Mutations in a minibinder against a Bacillaceae glutaredoxin domain-containing protein

A loop histidine, just ahead of two closely spaced cysteines, was the most distinctive residue of the site on the target, a glutaredoxin domain-containing protein from Bacillaceae. All structures and all shifts in binding came from computation, not from experiment.

Target sequence: MKKNYGVTVFTMPHCPACINLKKWLIKENITFTEKDIIKDLKAQKEFEDLSLKYTPTIFIENGEETHKFIGAPIKELEKILLSESSSK

Starting minibinder, 94 residues: NIDYKNLAYIWNIIKEKISKKKMKKIYKEFSKRFLKYLKEEAPESLIFAFANFDKEELKRYLKIFVRQNIDSKEKASKFLKDVKEILIEAILSQ

Here is the predicted structure of the unmutated complex.
């Protein structure tokens, strides 16, 4: 049984790892909120308030857990977002 | 941190003491020299930012760039030194 995750990604333009992460999320039909820290001042303020330094940074939340990753660690994301389908 | 604040402080002093016309010429010359520096020394993301971002976007990008490089004291020190030299050369060329 899959949990209903909220996925948020902080990105910036011309960021290869950001592009790869978004491509993977789209490929897997994972809905996400993109926060572009260069195009959107509100997104940058939030990025700074959270003391973040790098893009991409991805947050995965379900009410019980919050996971934070820097970069595009697809294998770790698969474990959280996709592995529930095994019902083990 | 301290290197980021020093750059902003220097720019504010320069802007207050130099006429708008001379400041425009210095900015043009700095930008030309800095773009050359970027092609030779800098990561492609910085080159892209200077080529493609508007003024406010570039300011936001440079703030991030400085924060990332301050965590590497060697990189931050080299970058600050290089930018200072380029700025001085642009000022002296006017």
């Amino acid at each position: 049984m899959k949990k209903n995750y909220g996925v948020t990604v902080f990105t910036m333009p011309h960021c290869p790892a950001c592009i790869n992460l978004k491509k993977w999320l789209i490929k897997e039909n994972i809905t996400f909120t993109e926060k572009d820290i260069i195009k959107d001042l509100k997104a940058q303020k939030e990025f700074e308030d959270l003391s973040l330094k790098y893009t991409p940074t991805i947050f995965i939340e379900n009410g019980e857990e919050t996971h934070k990753f820097i970069g595009a660690p697809i294998k770790e994301l698969e474990k959280i977002l996709l592995s529930e389908s095994s019902s083990k | 941190n301290i290197d980021y604040k020093n750059l902003a402080y220097i720019w504010n002093i320069i802007k207050e003491k130099i006429s708008k016309k001379k400041m425009k010429k210095i900015y043009k010359e700095f930008s030309k020299r800095f773009l050359k520096y970027l092609k030779e020394e800098a990561p492609e993301s910085l080159i892209f930012a200077f080529a493609n971002f508007d003024k406010e976007e570039l300011k936001r990008y440079l703030k991030i760039f400085v924060r990332q490089n301050i965590d590497s004291k060697e990189k931050a020190s080299k970058f600050l030194k290089d930018v200072k030299e380029i700025l001085i050369e642009a000022i002296l060329s006017q």

Each set of mutations was made on the working design, the best one up to that point. The starting binder had no reliably predicted position on the target.

The first design, with threonine in place of Glu57 in helix 4 and asparagine in place of loop residue Asp71, ranked lower than the start. Both mutations removed a negative charge, but neither version of the binder could be placed with confidence, so no contacts explained the result.

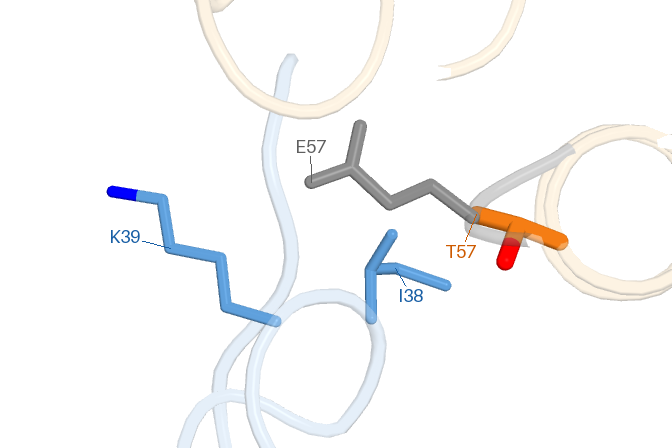
Threonine (orange) in place of binder Glu57 (gray), with target Ile38 and Lys39 in blue. Dashes in these pictures mark polar contacts in a single prediction; the text follows the consensus of the predictions, so the two can differ.

Proline in place of Glu40 in helix 3 and tryptophan in place of Tyr61 in helix 4 came out far ahead in the prediction and became the working design. A defined complex appeared, in which Trp61 lay against target Met12 and Ile38 and hydrogen-bonded to the backbone of target Pro13. Pro40 made no lasting contact. The indole, a broad nonpolar ring with an NH donor, plausibly suited this patch, although the two mutations were not tested separately.

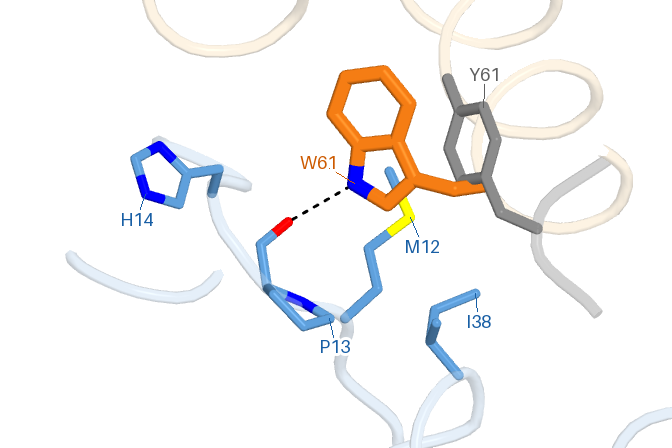
Tryptophan in place of binder Tyr61, with target Met12, Pro13, His14 and Ile38.

With phenylalanine in place of Trp61 and histidine in place of Gln68, both in helix 4, the next design ranked far lower and lost its defined placement. Phenylalanine could not donate the hydrogen bond to target Pro13. Gln68 had rested on target Tyr54 and hydrogen-bonded to both the backbone and side chain of Thr55, a geometry that histidine might not match. Either loss could have been responsible.

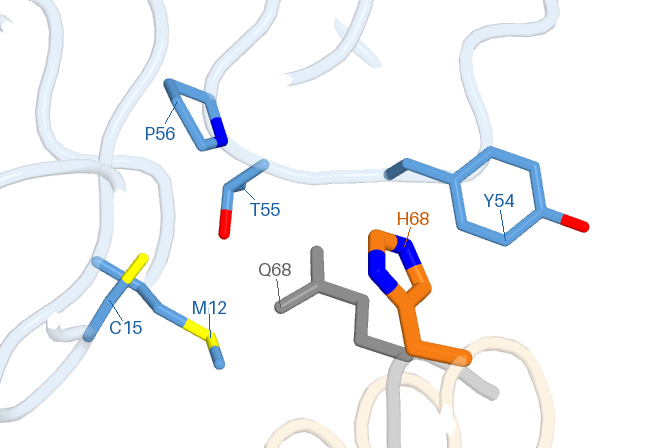
Histidine in place of binder Gln68, overlaid on the earlier pose, with target Met12, Tyr54 and Thr55.

Leucine in place of Tyr27 in helix 2 and glycine in place of Ser45 in helix 3 left the ranking about level and were not kept. Position 27 had no stable target contact with either side chain, and glycine, like serine, only grazed target His14. Little at the interface had changed.

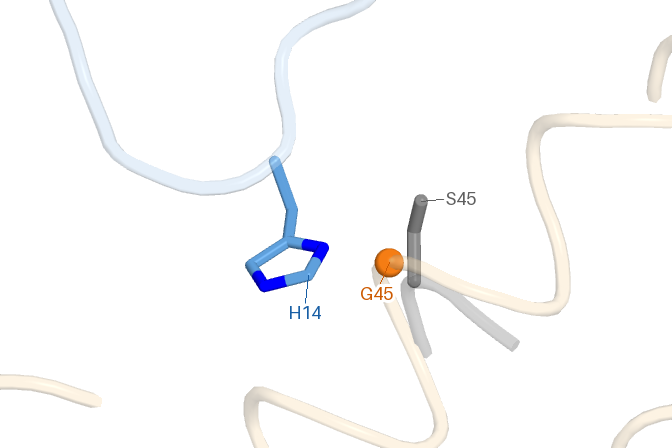
Glycine in place of binder Ser45, with target His14.

A design carrying arginine in place of Lys25 in helix 2 and serine in place of Arg67 in helix 4 came out far behind. Arg67 had lain along target Lys53 and Tyr54 and hydrogen-bonded to the Lys53 backbone, whereas the variant had no dependable placement. Serine was probably too short to reach these residues. That seemed a likelier cause than the conservative mutation at position 25, which had not engaged the target.

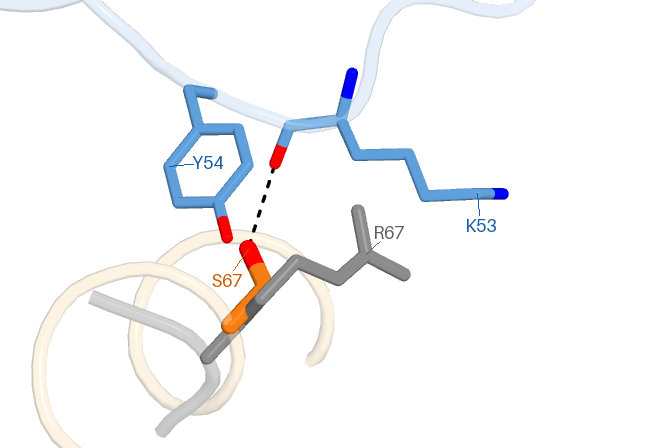
Serine in place of binder Arg67, with target Lys53 and Tyr54.

Asparagine in place of Phe48 in helix 3, together with asparagine in place of Ser93 in helix 5, ranked far lower. Phe48 had covered target Pro13 and His14, Ser93 had made no persistent contact, and the variant gave no trustworthy complex. Losing the aromatic packing may have mattered in this particular binder, but the pairing left the cause open.

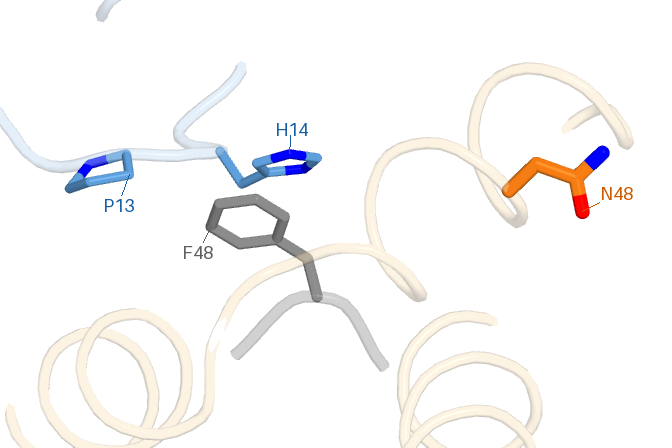
Asparagine in place of binder Phe48, overlaid on the earlier pose, with target Pro13 and His14.

The design with arginine in place of Lys28 in helix 2 and histidine in place of Ala42 in helix 3 ranked higher, and both mutations were carried forward. Neither position touched the target consistently before or after, so the contacts did not account for the gain.

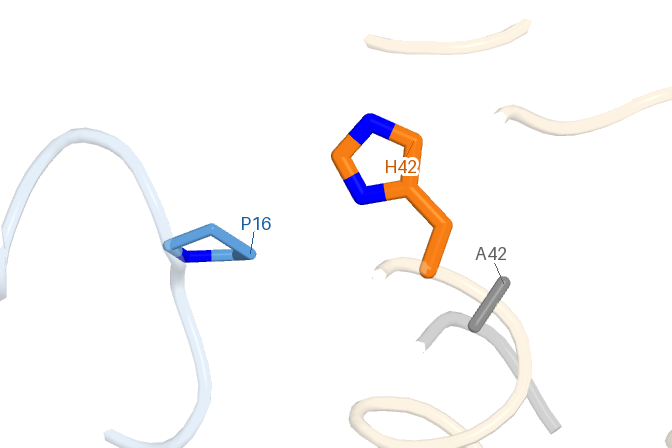
Histidine in place of binder Ala42, with target Pro16.

Tryptophan in place of both loop residue Phe53 and helix 4 residue Ile64 put the binder far behind in the prediction, with no reliable placement. Phe53 had fitted among target Pro13, His14, Ile38 and Lys39, and Ile64 had sat against target Met12 and Ile37. The larger rings may have crowded one or both of these already occupied spaces.

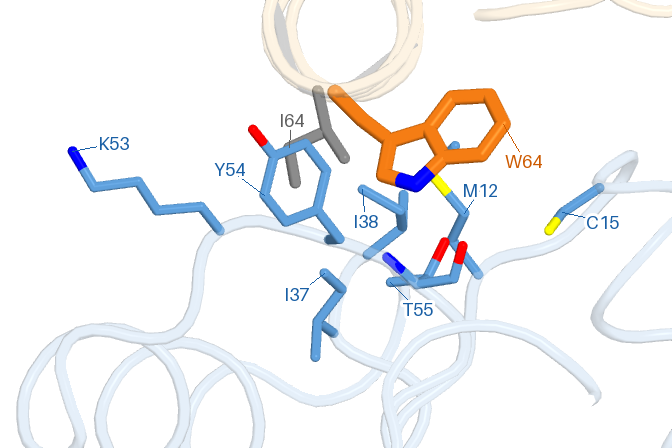
Tryptophan in place of binder Ile64, overlaid on the earlier pose, with target Met12, Ile37, Ile38 and Tyr54.

The next design combined phenylalanine in place of Asn52 in helix 3 with valine in place of Ile64, glutamine in place of Arg67 and methionine in place of Gln68, and it ranked lower. Position 52 exchanged a glancing contact with target His14 for a hydrogen bond from its own backbone to target Lys39. Val64 still met target Met12 and Ile37, while Gln67 kept the bond to the target Lys53 backbone but lost the packing there. Met68 lay against target Met12 and Tyr54 without the hydrogen bonds to Thr55, a plausible cost that could not be separated from the others.

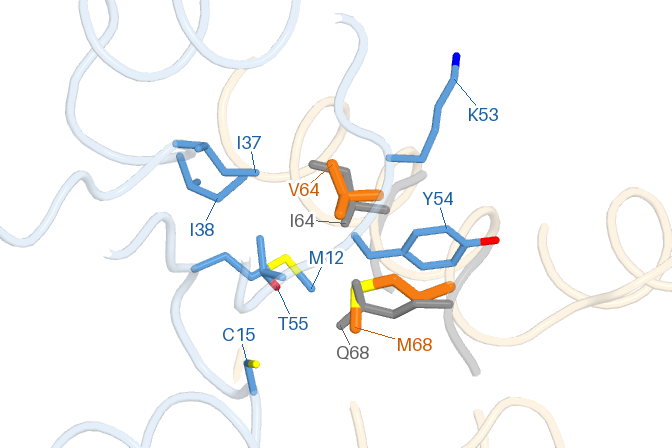
Methionine in place of binder Gln68 and valine in place of Ile64, with target Met12, Ile37, Tyr54 and Thr55.

Isoleucine in place of Phe65 and leucine in place of Gln68, both in helix 4, came out far behind, and the binder could no longer be positioned with confidence. Phe65 had only brushed target Met12, though it might have supported the binder's fold. Leucine could not reproduce the hydrogen bonds to target Thr55, again suggesting a need for the glutamine amide.

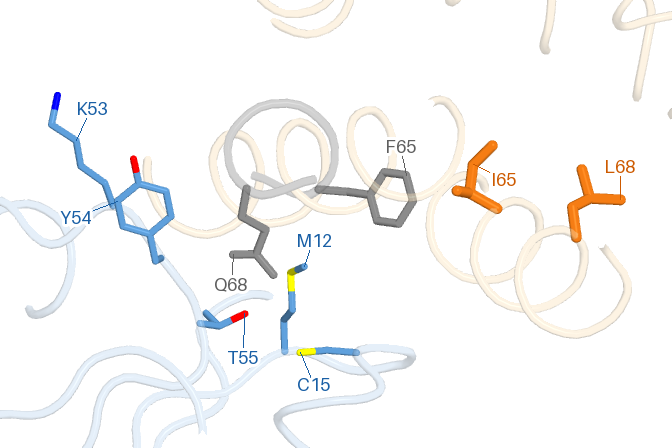
Leucine in place of binder Gln68 and isoleucine in place of Phe65, overlaid on the earlier pose, with target Met12, Tyr54 and Thr55.

A design with phenylalanine in place of loop residue Ile18, asparagine in place of Phe48, aspartate in place of Asn52 and tyrosine in place of Lys84 in helix 5 came out ahead and became the working design. Where Asn52 had grazed target His14, Asp52 formed a salt bridge with target Lys39. Asn48 gave up the packing on His14, and positions 18 and 84 remained without stable contacts. Elsewhere, binder Glu41 gained a salt bridge with target Lys23, and the backbone of binder Ser45 hydrogen-bonded to His14. The new charge pairs may have helped, though no mutation could be credited alone. Phe48 was evidently dispensable in this setting.

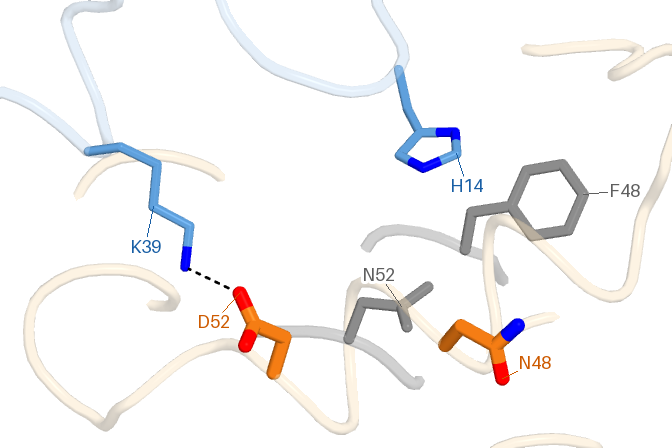
Aspartate in place of binder Asn52 and asparagine in place of Phe48, with target His14 and Lys39.

With serine in place of Asn1 at the amino terminus and leucine in place of Phe65, the binder ranked lower. Position 1 stayed uninvolved, and Leu65 skimmed target Met12 as phenylalanine had. Binder His42 gained contact with target Pro16, and Asp52 with target His14, while binder Leu38 lost both of those partners and the Glu41 salt bridge disappeared. This mixed exchange offered no clear explanation.

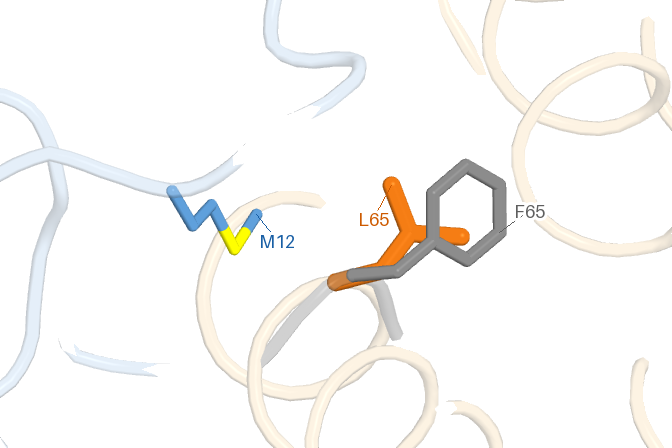
Leucine in place of binder Phe65, with target Met12.

Lysine in place of both Glu57 and Arg67 in helix 4 came out behind in the prediction. Glu57 had touched target Ile38 and formed a salt bridge with target Lys39, but Lys57 retained only the Ile38 contact. Lys67 lost the arginine's packing and backbone hydrogen bond and left a positive charge near target Lys53. Both mutations plausibly made a poorer match to the target's lysines.

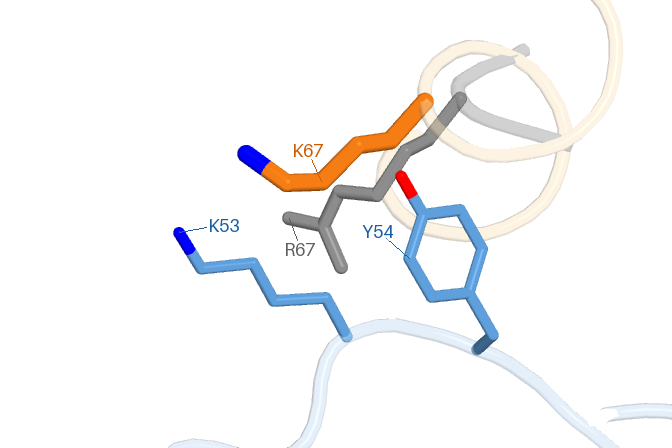
Lysine in place of binder Arg67, with target Lys53 and Tyr54.

Leucine in place of Tyr27 and glutamine in place of Ile64 ranked about even with the working design, which was retained. Position 27 again had no regular partner. Gln64 preserved the contacts with target Met12 and Ile37, reached Phe47 and hydrogen-bonded to the Lys53 backbone, while contacts around target His14 and Pro16 were rearranged. The cost of burying an amide among nonpolar groups may have offset the added bond.

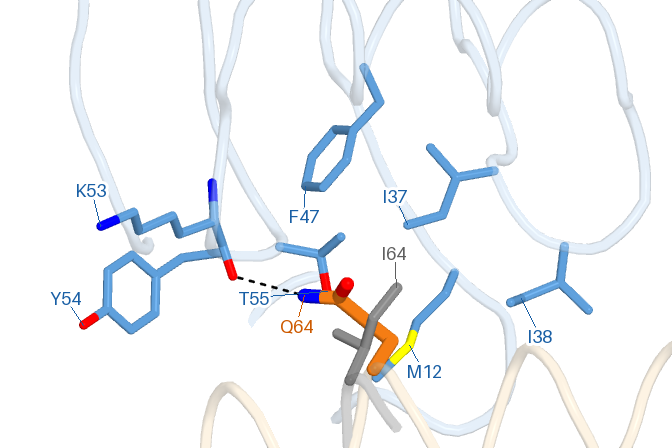
Glutamine in place of binder Ile64, with target Met12, Ile37, Phe47 and Lys53.

Threonine in place of Pro43 and leucine in place of Phe50, both in helix 3, ranked higher and entered the working design. Neither position held a target contact before or after. Nearby, binder Ser45 settled against target His14 and hydrogen-bonded to its backbone, binder Glu41 moved from target Lys23 to Pro16, and binder Leu38 lost its contacts. Removing a proline might have let the helix sit better, but the same shifts had accompanied the preceding level result, so they did not explain the gain.

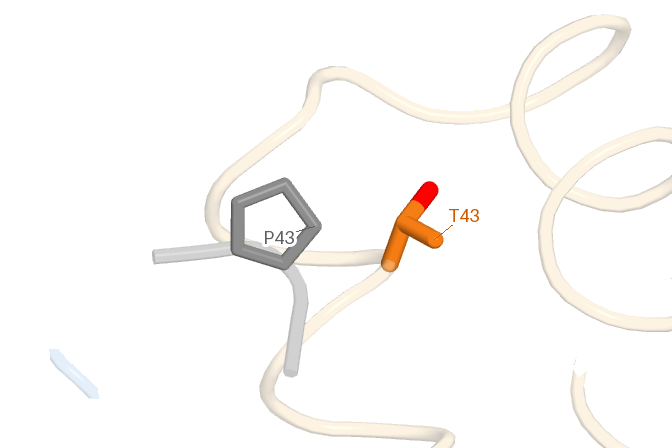
Threonine in place of binder Pro43, with the old binder overlaid on the new pose and no target residue near enough to draw.

The design with threonine in place of loop residue Asp54 and glutamine in place of Ile64 came out far behind. Neither residue at position 54 engaged the target. Gln64 kept target Met12 and Ile37 and bonded to the Lys53 backbone, but binder Arg67 lost its own bond there and its contact with target Tyr54. Binder Arg60 also lost its hydrogen bond to target Gln44. Glutamine may have competed with Arg67 here, and Asp54 may have stabilized the loop leading into helix 4.

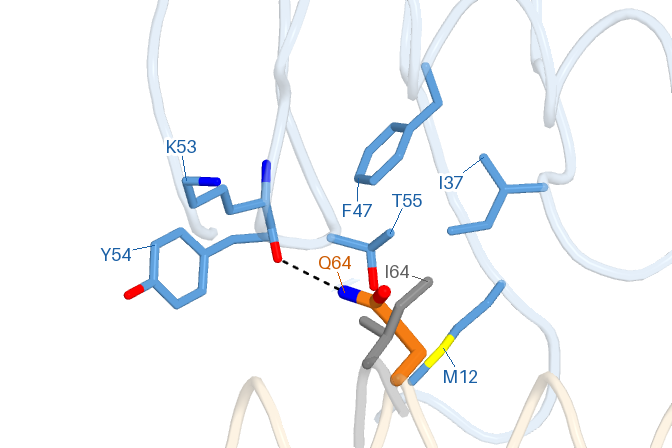
Glutamine in place of binder Ile64, with target Met12, Ile37, Lys53 and Tyr54.

Leucine in place of Ser45 and tyrosine in place of Ile64 ranked far lower. Leu45 touched target Pro16 instead of His14 and lacked the serine's hydrogen bond. Tyr64 extended beyond target Met12 and Ile37 to Ile38, Gln44, Phe47 and Glu48, hydrogen-bonding to Gln44 and Glu48. Meanwhile, binder Arg60 lost its bond to Gln44 and touched target Leu41, and binder Glu41 and Asn48 lost their packing. The bulkier side chains may have gained contacts at their neighbors' expense.

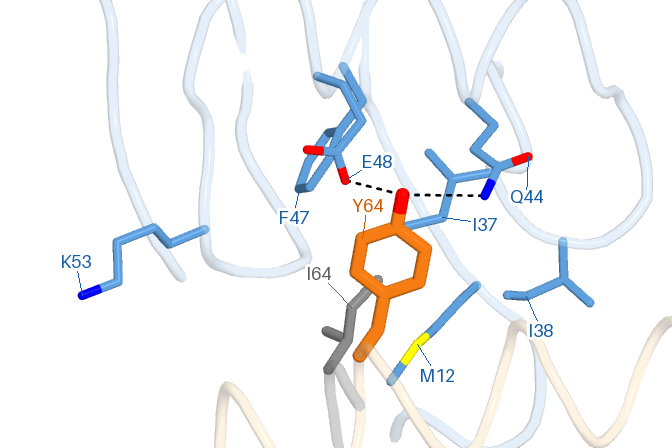
Tyrosine in place of binder Ile64, with target Met12, Ile37, Gln44, Phe47 and Glu48.

With glutamine in place of Ile64 and arginine in place of Lys75 in helix 5, the design came out behind. Position 75 made no sustained contact in either form. Gln64 added target Phe47 and the Lys53 backbone bond to the isoleucine's contacts, while binder Arg67 lost that bond and paired with target Glu48. Binder Arg60 shifted from target Gln44 to Leu41. Once more, the extra hydrogen bond appeared to bring no net benefit.

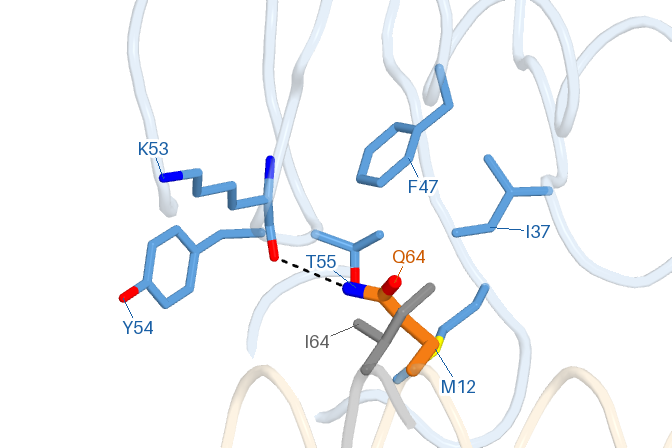
Glutamine in place of binder Ile64, with target Met12, Ile37, Phe47 and Lys53.

The best design overall was the one that introduced Thr43 and Leu50, having inherited Phe18, Arg28, Pro40, His42, Asn48, Asp52, Trp61 and Tyr84. It ranked far higher than the start, and its interface was predicted with confidence.

Final sequence: NIDYKNLAYIWNIIKEKFSKKKMKKIYREFSKRFLKYLKPEHTESLINALADFDKEELKRWLKIFVRQNIDSKEKASKFLKDVYEILIEAILSQ

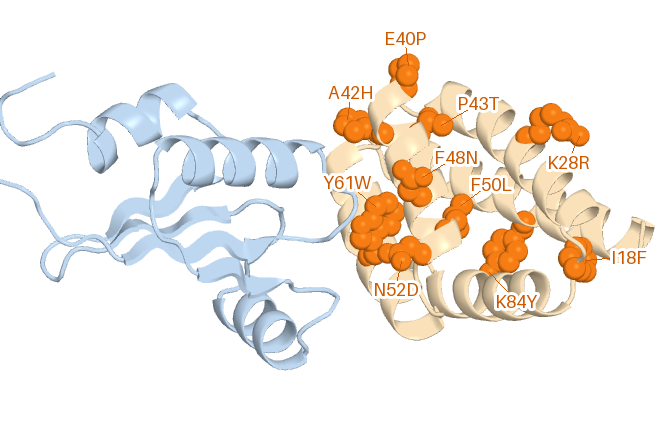
The final complex, with the target in pale blue, the binder in pale orange and side chains that differ from the start as orange spheres.

The predictions favored an interface carried by binder helix 4, although the grouped mutations made each preference an inference. Tryptophan at position 61 covered target Met12, His14 and Ile38 and bonded to the Pro13 backbone. A medium-sized nonpolar residue, isoleucine, suited position 64 against target Met12 and Ile37. Arginine at 67 and glutamine at 68 supplied hydrogen bonds to the target loop from Lys53 to Thr55, and Arg60 bonded to target Gln44 and the Ile38 backbone. Around this core, the favored binder had acidic residues at 52 and 57 near target Lys39, phenylalanine at 53, and a small residue at 45 beside target His14. The predictions disfavored designs with large aromatics at 64, lysines at 57 and 67, shorter side chains at 67, or replacements for Trp61 or Gln68, and they did not reward new contacts that came at the cost of established ones along helix 4.